# A nanobody against an ASPIC/UnbV domain

The surface this nanobody covers is built mostly of β-strands, where arginines and lysines lie beside nonpolar side chains and exposed backbone. It belongs to an ASPIC/UnbV domain-containing protein from an Acidobacteriota bacterium.

Target sequence: MNGPAYLLRNDGGNADHWMEIKTVGRESNRDGIGARVEVRTGAERQIDEVRSGGSYLSQNDLRLHFGLGSHVMVDEVTLRWPSGRVDRLRKVPANRLIIVEEGKGLVRAQP

Starting nanobody: QVQLQESGGGLVQAGGSLRLSCAASGTTISIYYAGWYRQAPGKERELVAGIIIGDLTNYADSVKGRFTISRDNAKNTVYLQMNSLKPEDTAVYYCAVDLVFLREGEDDEDYWGQGTQVTVSS

Modelled complex:
Amino acid sequence: MNGPAYLLRNDGGNADHWMEIKTVGRESNRDGIGARVEVRTGAERQIDEVRSGGSYLSQNDLRLHFGLGSHVMVDEVTLRWPSGRVDRLRKVPANRLIIVEEGKGLVRAQP
Amino acid sequence: QVQLQESGGGLVQAGGSLRLSCAASGTTISIYYAGWYRQAPGKERELVAGIIIGDLTNYADSVKGRFTISRDNAKNTVYLQMNSLKPEDTAVYYCAVDLVFLREGEDDEDYWGQGTQVTVSS
Repeated sequence: MNGPAYLLRNDGGNADHWMEIKTVGRESNRDGIGARVEVRTGAERQIDEVRSGGSYLSQNDLRLHFGLGSHVMVDEVTLRWPSGRVDRLRKVPANRLIIVEEGKGLVRAQP
Repeated sequence: QVQLQESGGGLVQAGGSLRLSCAASGTTISIYYAGWYRQAPGKERELVAGIIIGDLTNYADSVKGRFTISRDNAKNTVYLQMNSLKPEDTAVYYCAVDLVFLREGEDDEDYWGQGTQVTVSS
């Protein structure tokens, strides 16, 4: 292993991938408030819940943010909706906002 | 029955280019995440590039800027254009598809090709 690669890691740039997820309910409430979202990358799992922020300023308060480290793809997103429905998305490319609709899956994505 | 057939591998000198093709039959490839993976001797299989609905793509950091994944839905085929090839790109390249959206009770659907050898000489 070459030491210069470790030094470049401290710049923080290209190694920190991410995903944001916005939910759209159908049987559940329209914003998907209460949906539990699990993101798996390799052996790692992260779980978050869509919560009302109460903020007047932005529907962006309903977006979930997941740090993915060096992973360029999420292996699986599991959505447990307030309705009780469970949906799964697989192999979702990183570094974007995805919009996921209950029962329909990935309906839109933007950088 | 879904089947994937890779083609386009071979021997090329460093700095050269190759275009891999993955032709699918038995399904419509656009409903899947289509990915190219590679495995060099003694190493684990690694993702190279993938493409999903809306032509969203992802690339391994090691190939970004040099490789381009694309698809032709009319031909039910996924391509990997590999430019500026380096000896470290030498590997068996596999095409795979994974069903993207699963509702409760649905099983995973993953399919793999048999692989095509890419050898990059110095």

All interfaces here are modelled, and all effects on binding are predicted from those models, not measured. Residues are numbered sequentially along each chain, not by an antibody scheme. Each variant changes the nanobody and is compared with the working design, the best so far.

## Y33I

Y33I scores far below the starting design. In CDR1, Y33 rests against target M73 and K91; with isoleucine, the nanobody has no reliable placement. A branched aliphatic side chain may be a poor substitute for the broad ring.

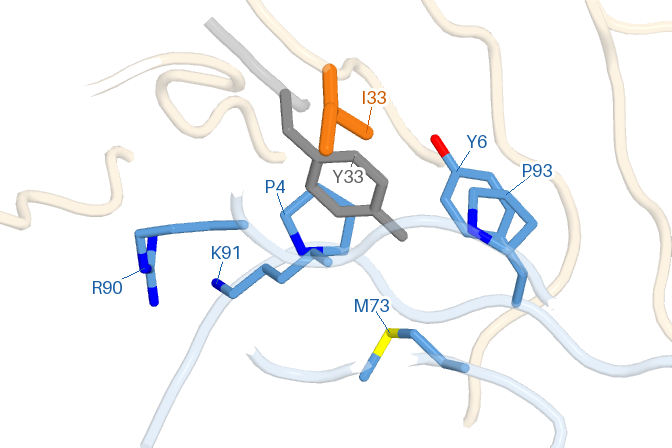
Y33I, with the old side chain gray, the new one orange, and target residues, including M73 and K91, blue. These views use one predicted model apiece and draw its polar contacts as dashes; the description keeps to bonds found in a majority of the models.

## Y33V

With Y33V, predicted affinity is also much lower. Valine is shorter still, and the binding pose is again uncertain, suggesting that it cannot span target M73 and K91.

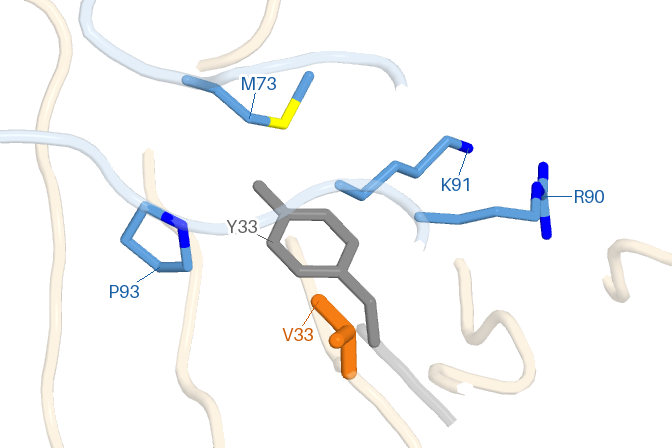
Y33V beside target M73, R90, K91 and P93.

## D108Y

D108Y scores about level with the start and is not kept. This CDR3 aspartate forms a salt bridge with target R88 but lies near the like-charged target E76. Tyrosine instead hydrogen-bonds to target R90, which loses its bonds to binder D98, L99 and D110. Gains and losses may cancel.

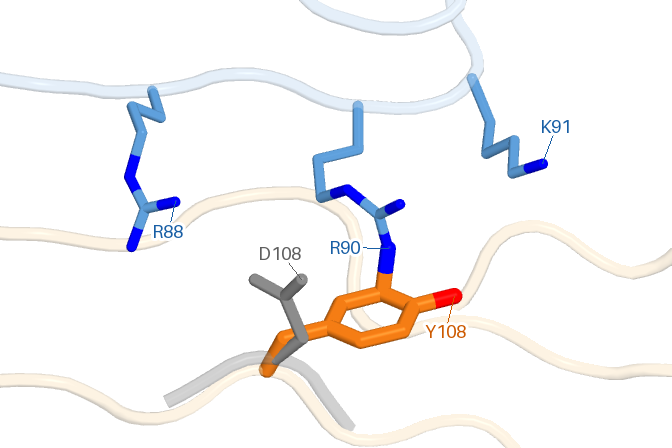
D108Y beside target R88, R90 and K91.

## T57I

Predicted affinity is essentially unchanged by T57I, so threonine stays. This CDR2 position hydrogen-bonds to target R96 through its backbone, which either residue can supply.

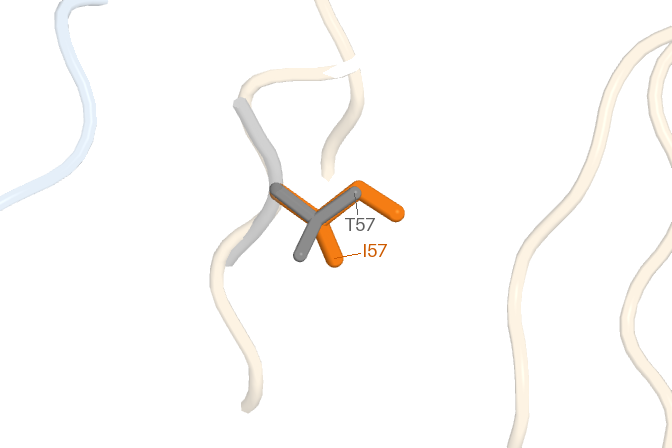
T57I, with no target residue close enough to draw.

## D98L

D98L, in CDR3, scores about the same and is set aside. Leucine gives up the salt bridge to target R90 but lies against both R90 and K91. Their long hydrocarbon stems may provide compensating nonpolar contact.

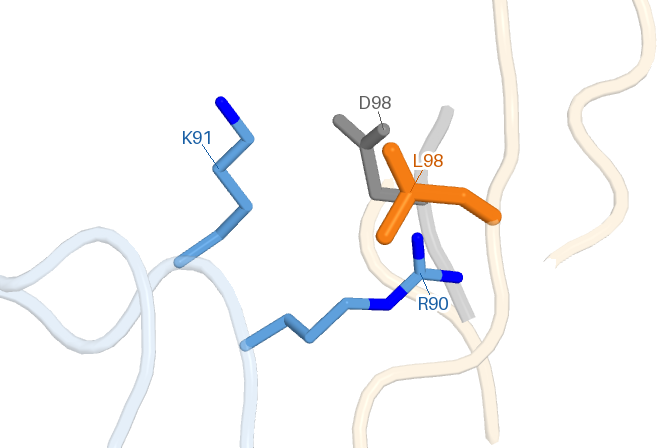
D98L beside target R90 and K91.

## N58D

N58D lowers predicted affinity sharply. The CDR2 asparagine sits against target P93, whereas the variant cannot be placed with confidence. Aspartate is nearly the same size, so the cost may come from putting a charge against a nonpolar surface.

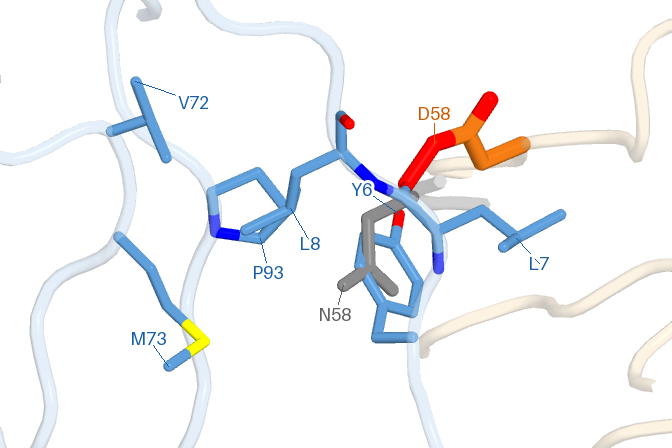
N58D near target V72, M73 and P93.

## L99H

L99H scores below the start. The backbone hydrogen bond from this CDR3 position to target R90 gives way to a glancing contact, and binder D108 loses its salt bridge to target R88. The loop may accommodate the ring poorly.

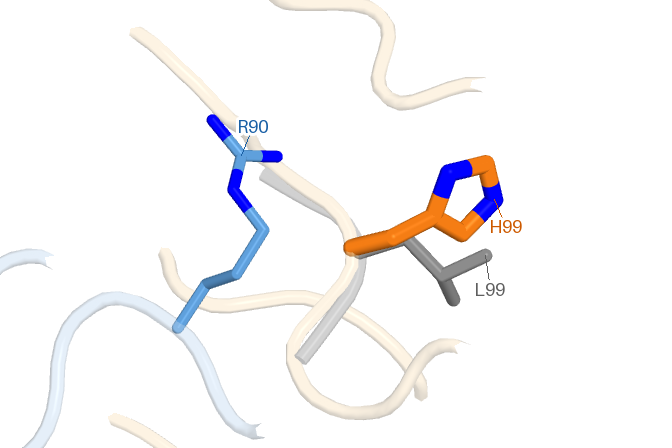
L99H beside target R90.

## L99K

L99K scores above the start and becomes the working design. Lysine also loses the backbone bond and only grazes target R90, so that loss alone cannot account for the histidine result. The contacts do not explain the gain.

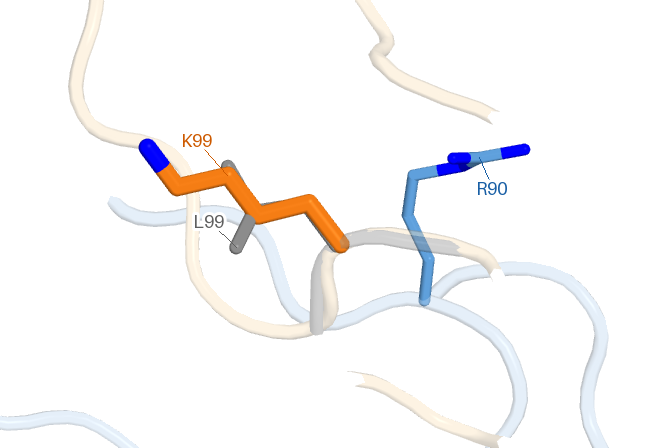
L99K beside target R90.

## N58R/F101R

For N58R/F101R, predicted affinity is far lower than for the working design, and no dependable pose emerges. N58 had touched target P93, while F101 in CDR3 had nestled among target D87, L89, G103, K104 and G105. A long, charged side chain could disrupt either site, but the effects cannot be separated.

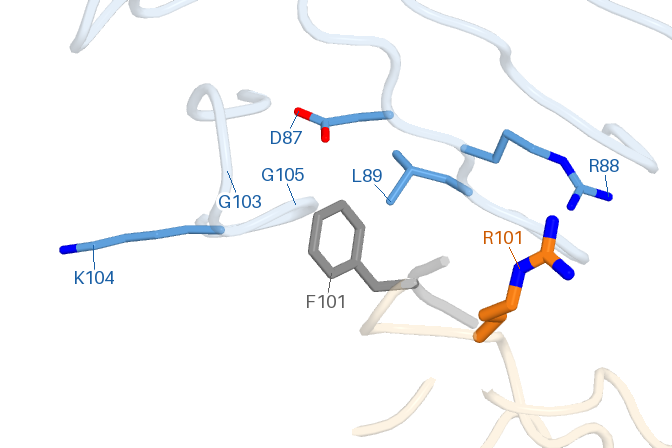
F101R, laid onto the earlier design's pose, near target D87, L89 and G103 to G105.

## Y33N/Y59L

Y33N/Y59L scores far below the working design, and its placement is uncertain. Binder Y59, in CDR2, had only brushed target V72. Losing the Y33 ring from target M73 and K91 is the likelier cause, given the earlier changes there, though neither change is tested alone.

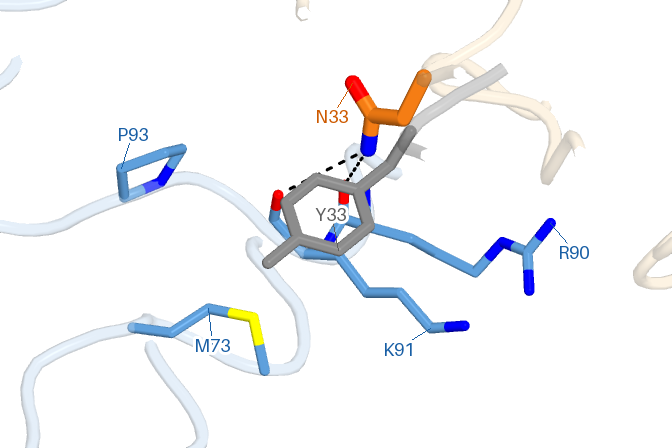
Y33N beside target M73, R90, K91 and P93.

## D108Y/E109D

Together, D108Y/E109D lower predicted affinity. In the working design D108 pairs with both target R88 and R90; tyrosine merely leans on R90. The shortened residue 109 loses its faint touch on R90, as binder L102 loses its contact there. D108Y was neutral before L99K, so either E109D or the new background may matter.

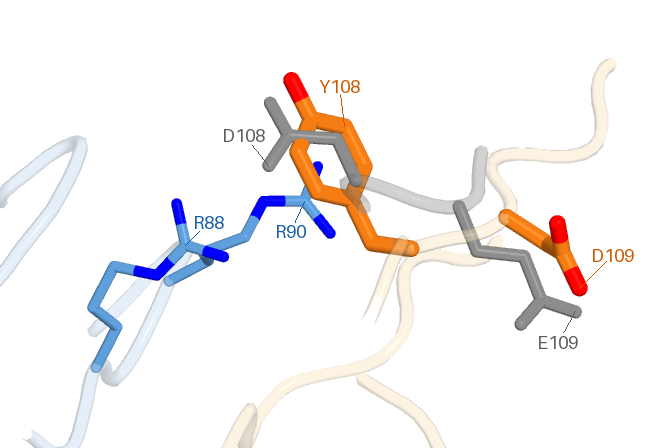
D108Y/E109D beside target R88 and R90.

## I53K

Predicted affinity is higher with I53K, which joins L99K in the working design. In CDR2, isoleucine made nonpolar contact with target L106; lysine hydrogen-bonds to that residue's backbone. Its long reach and polar tip plausibly suit exposed strand backbone.

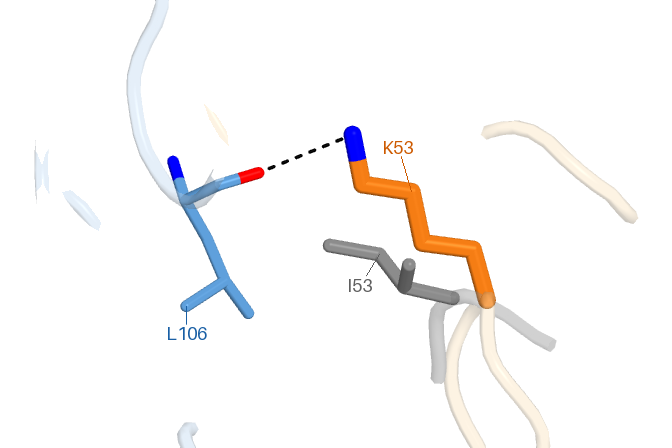
I53K beside target L106.

## G54F

G54F scores above the working design and is carried forward. The CDR2 glycine had no lasting contact, while phenylalanine lies across target L106, V107 and R108. Binder K53 now also rests on L106, and binder Y33 and L56 reach target P93, although binder D61 loses a hydrogen bond to target H17. Covering more surface probably explains the gain.

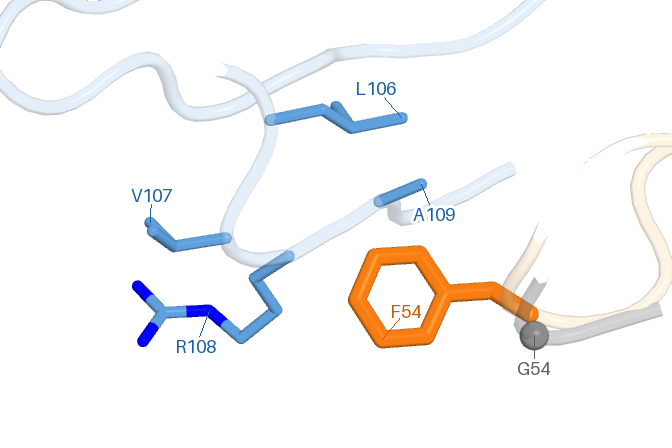
G54F beside target L106, V107, R108 and A109.

## D108W

With D108W, predicted affinity is much lower. Tryptophan touches target R88 and R90 but forfeits the salt bridges to both, and binder Y33 and L102 lose contact with target P93 and R90, respectively. Since tyrosine was once tolerated here, bulk may matter as well as lost charge.

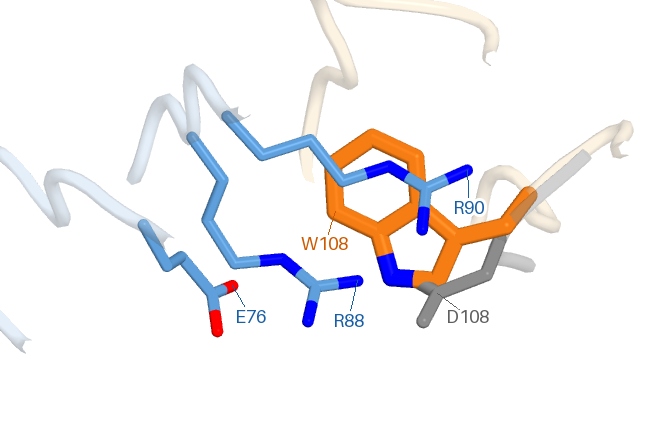
D108W beside target E76, R88 and R90.

## L102V

L102V scores on a par with the working design and is not adopted. Valine loses the side-chain contacts with target R88 and R90 but keeps the main-chain hydrogen bond to R88, which may be what counts at this CDR3 position.

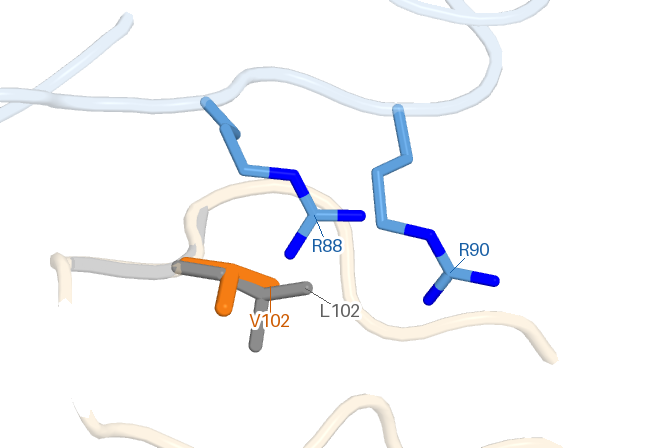
L102V beside target R88 and R90.

## Y33W/L102V

Y33W/L102V leaves predicted affinity about where it was, and the working design stands. Tryptophan holds target M73 and K91, though not P93, and valine keeps the backbone bond to target R88. Nearby, binder N58 trades target V72 for M73. A different aromatic ring thus appears acceptable at position 33.

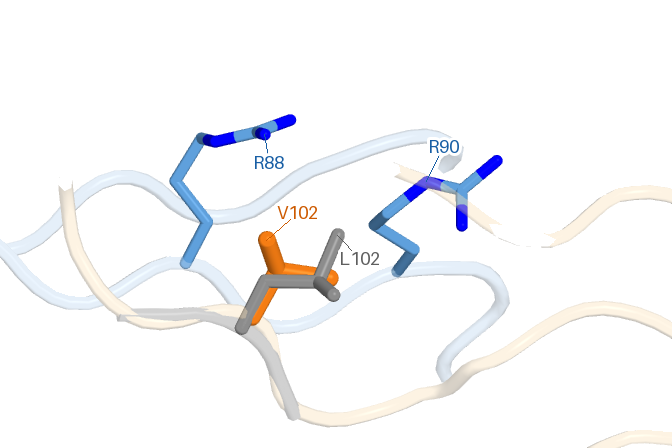
L102V in the double variant, beside target R88 and R90.

## D98N

D98N scores below the working design. D98 now forms salt bridges with target R90 and K91, while the neutral amide only rests against R90. Leucine was tolerated in the starting design, so asparagine may suffer from offering neither charge pairing nor comparable nonpolar contact.

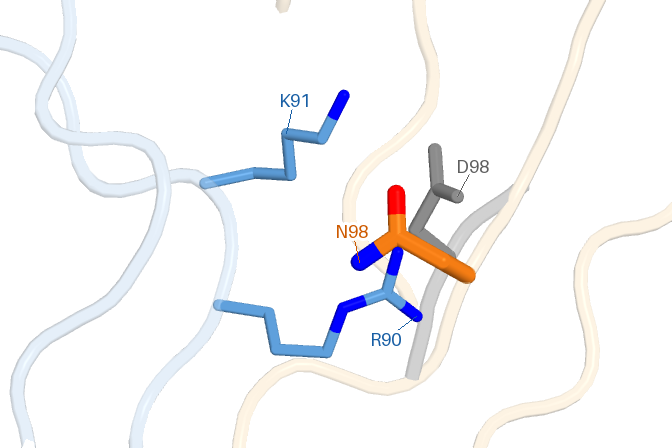
D98N beside target R90 and K91.

## I31D/Y33W

I31D/Y33W raises predicted affinity, and both CDR1 changes are kept. Residue 31 makes no consistent target contact before or after, and W33 again covers target M73 and K91 without P93. Binder N58 gains target M73, while binder D108 loses its salt bridge to target R90. The added acid might complement this basic surface from a distance, but the contacts give no clear explanation, and neither change is tested alone.

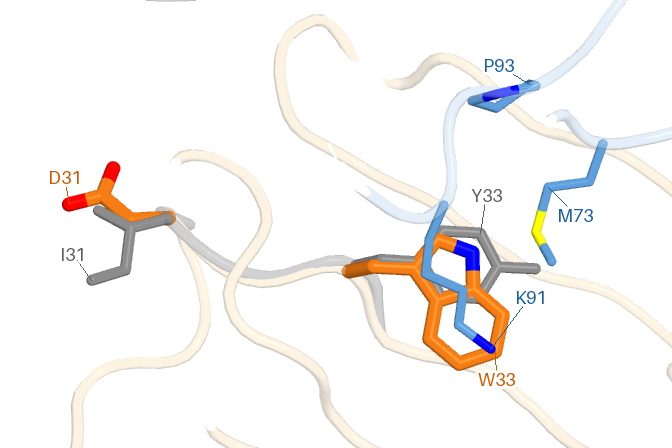
I31D/Y33W with target M73, K91 and P93.

## Y59F

Y59F scores about the same and is not retained. Either ring only skims target V72, so the hydroxyl seems to contribute little.

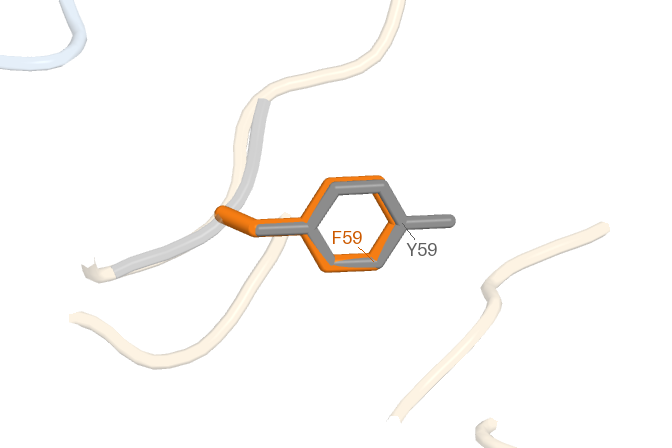
Y59F, with no target residue near enough to show.

## The resulting design: I31D/Y33W/I53K/G54F/L99K

The best design carries these five changes. It scores far above the start, and its interface is predicted with confidence.

Final nanobody: QVQLQESGGGLVQAGGSLRLSCAASGTTISDYWAGWYRQAPGKERELVAGIIKFDLTNYADSVKGRFTISRDNAKNTVYLQMNSLKPEDTAVYYCAVDKVFLREGEDDEDYWGQGTQVTVSS

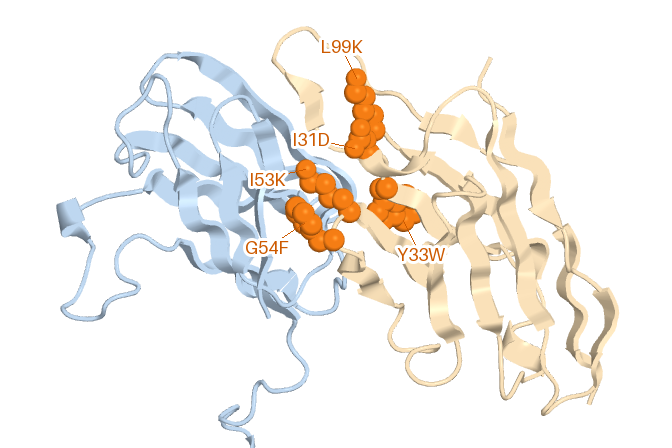
The final complex, with the target pale blue, the binder pale orange, and side chains that differ from the start as orange spheres.

## What this target wants from a binder

The predictions favor a CDR3 that runs along a target strand, with binder V100, L102 and E104 bonding backbone to backbone with target R90, R88 and V86, and binder F101 lying by target L89. Around this pairing, binder acids D98, D108 and D110 meet target K91, R88 and R90, respectively.

In the other loops, they favor a large aromatic residue at 33 against target M73 and K91, a neutral asparagine at 58 beside target P93, a lysine at 53 that reaches the backbone of target L106, and a phenylalanine at 54 covering target L106 to R108. Lysine at 99, and aspartate at 31 together with W33, are also favored, for less clear reasons.

The predictions argue against smaller nonaromatic residues at 33, aspartate at 58, asparagine at 98, histidine at 99 and tryptophan at 108, as well as the pairs N58R/F101R and D108Y/E109D. Positions 57, 59 and 102, which bond through the backbone or hardly reach the target, tolerate the modest changes tried.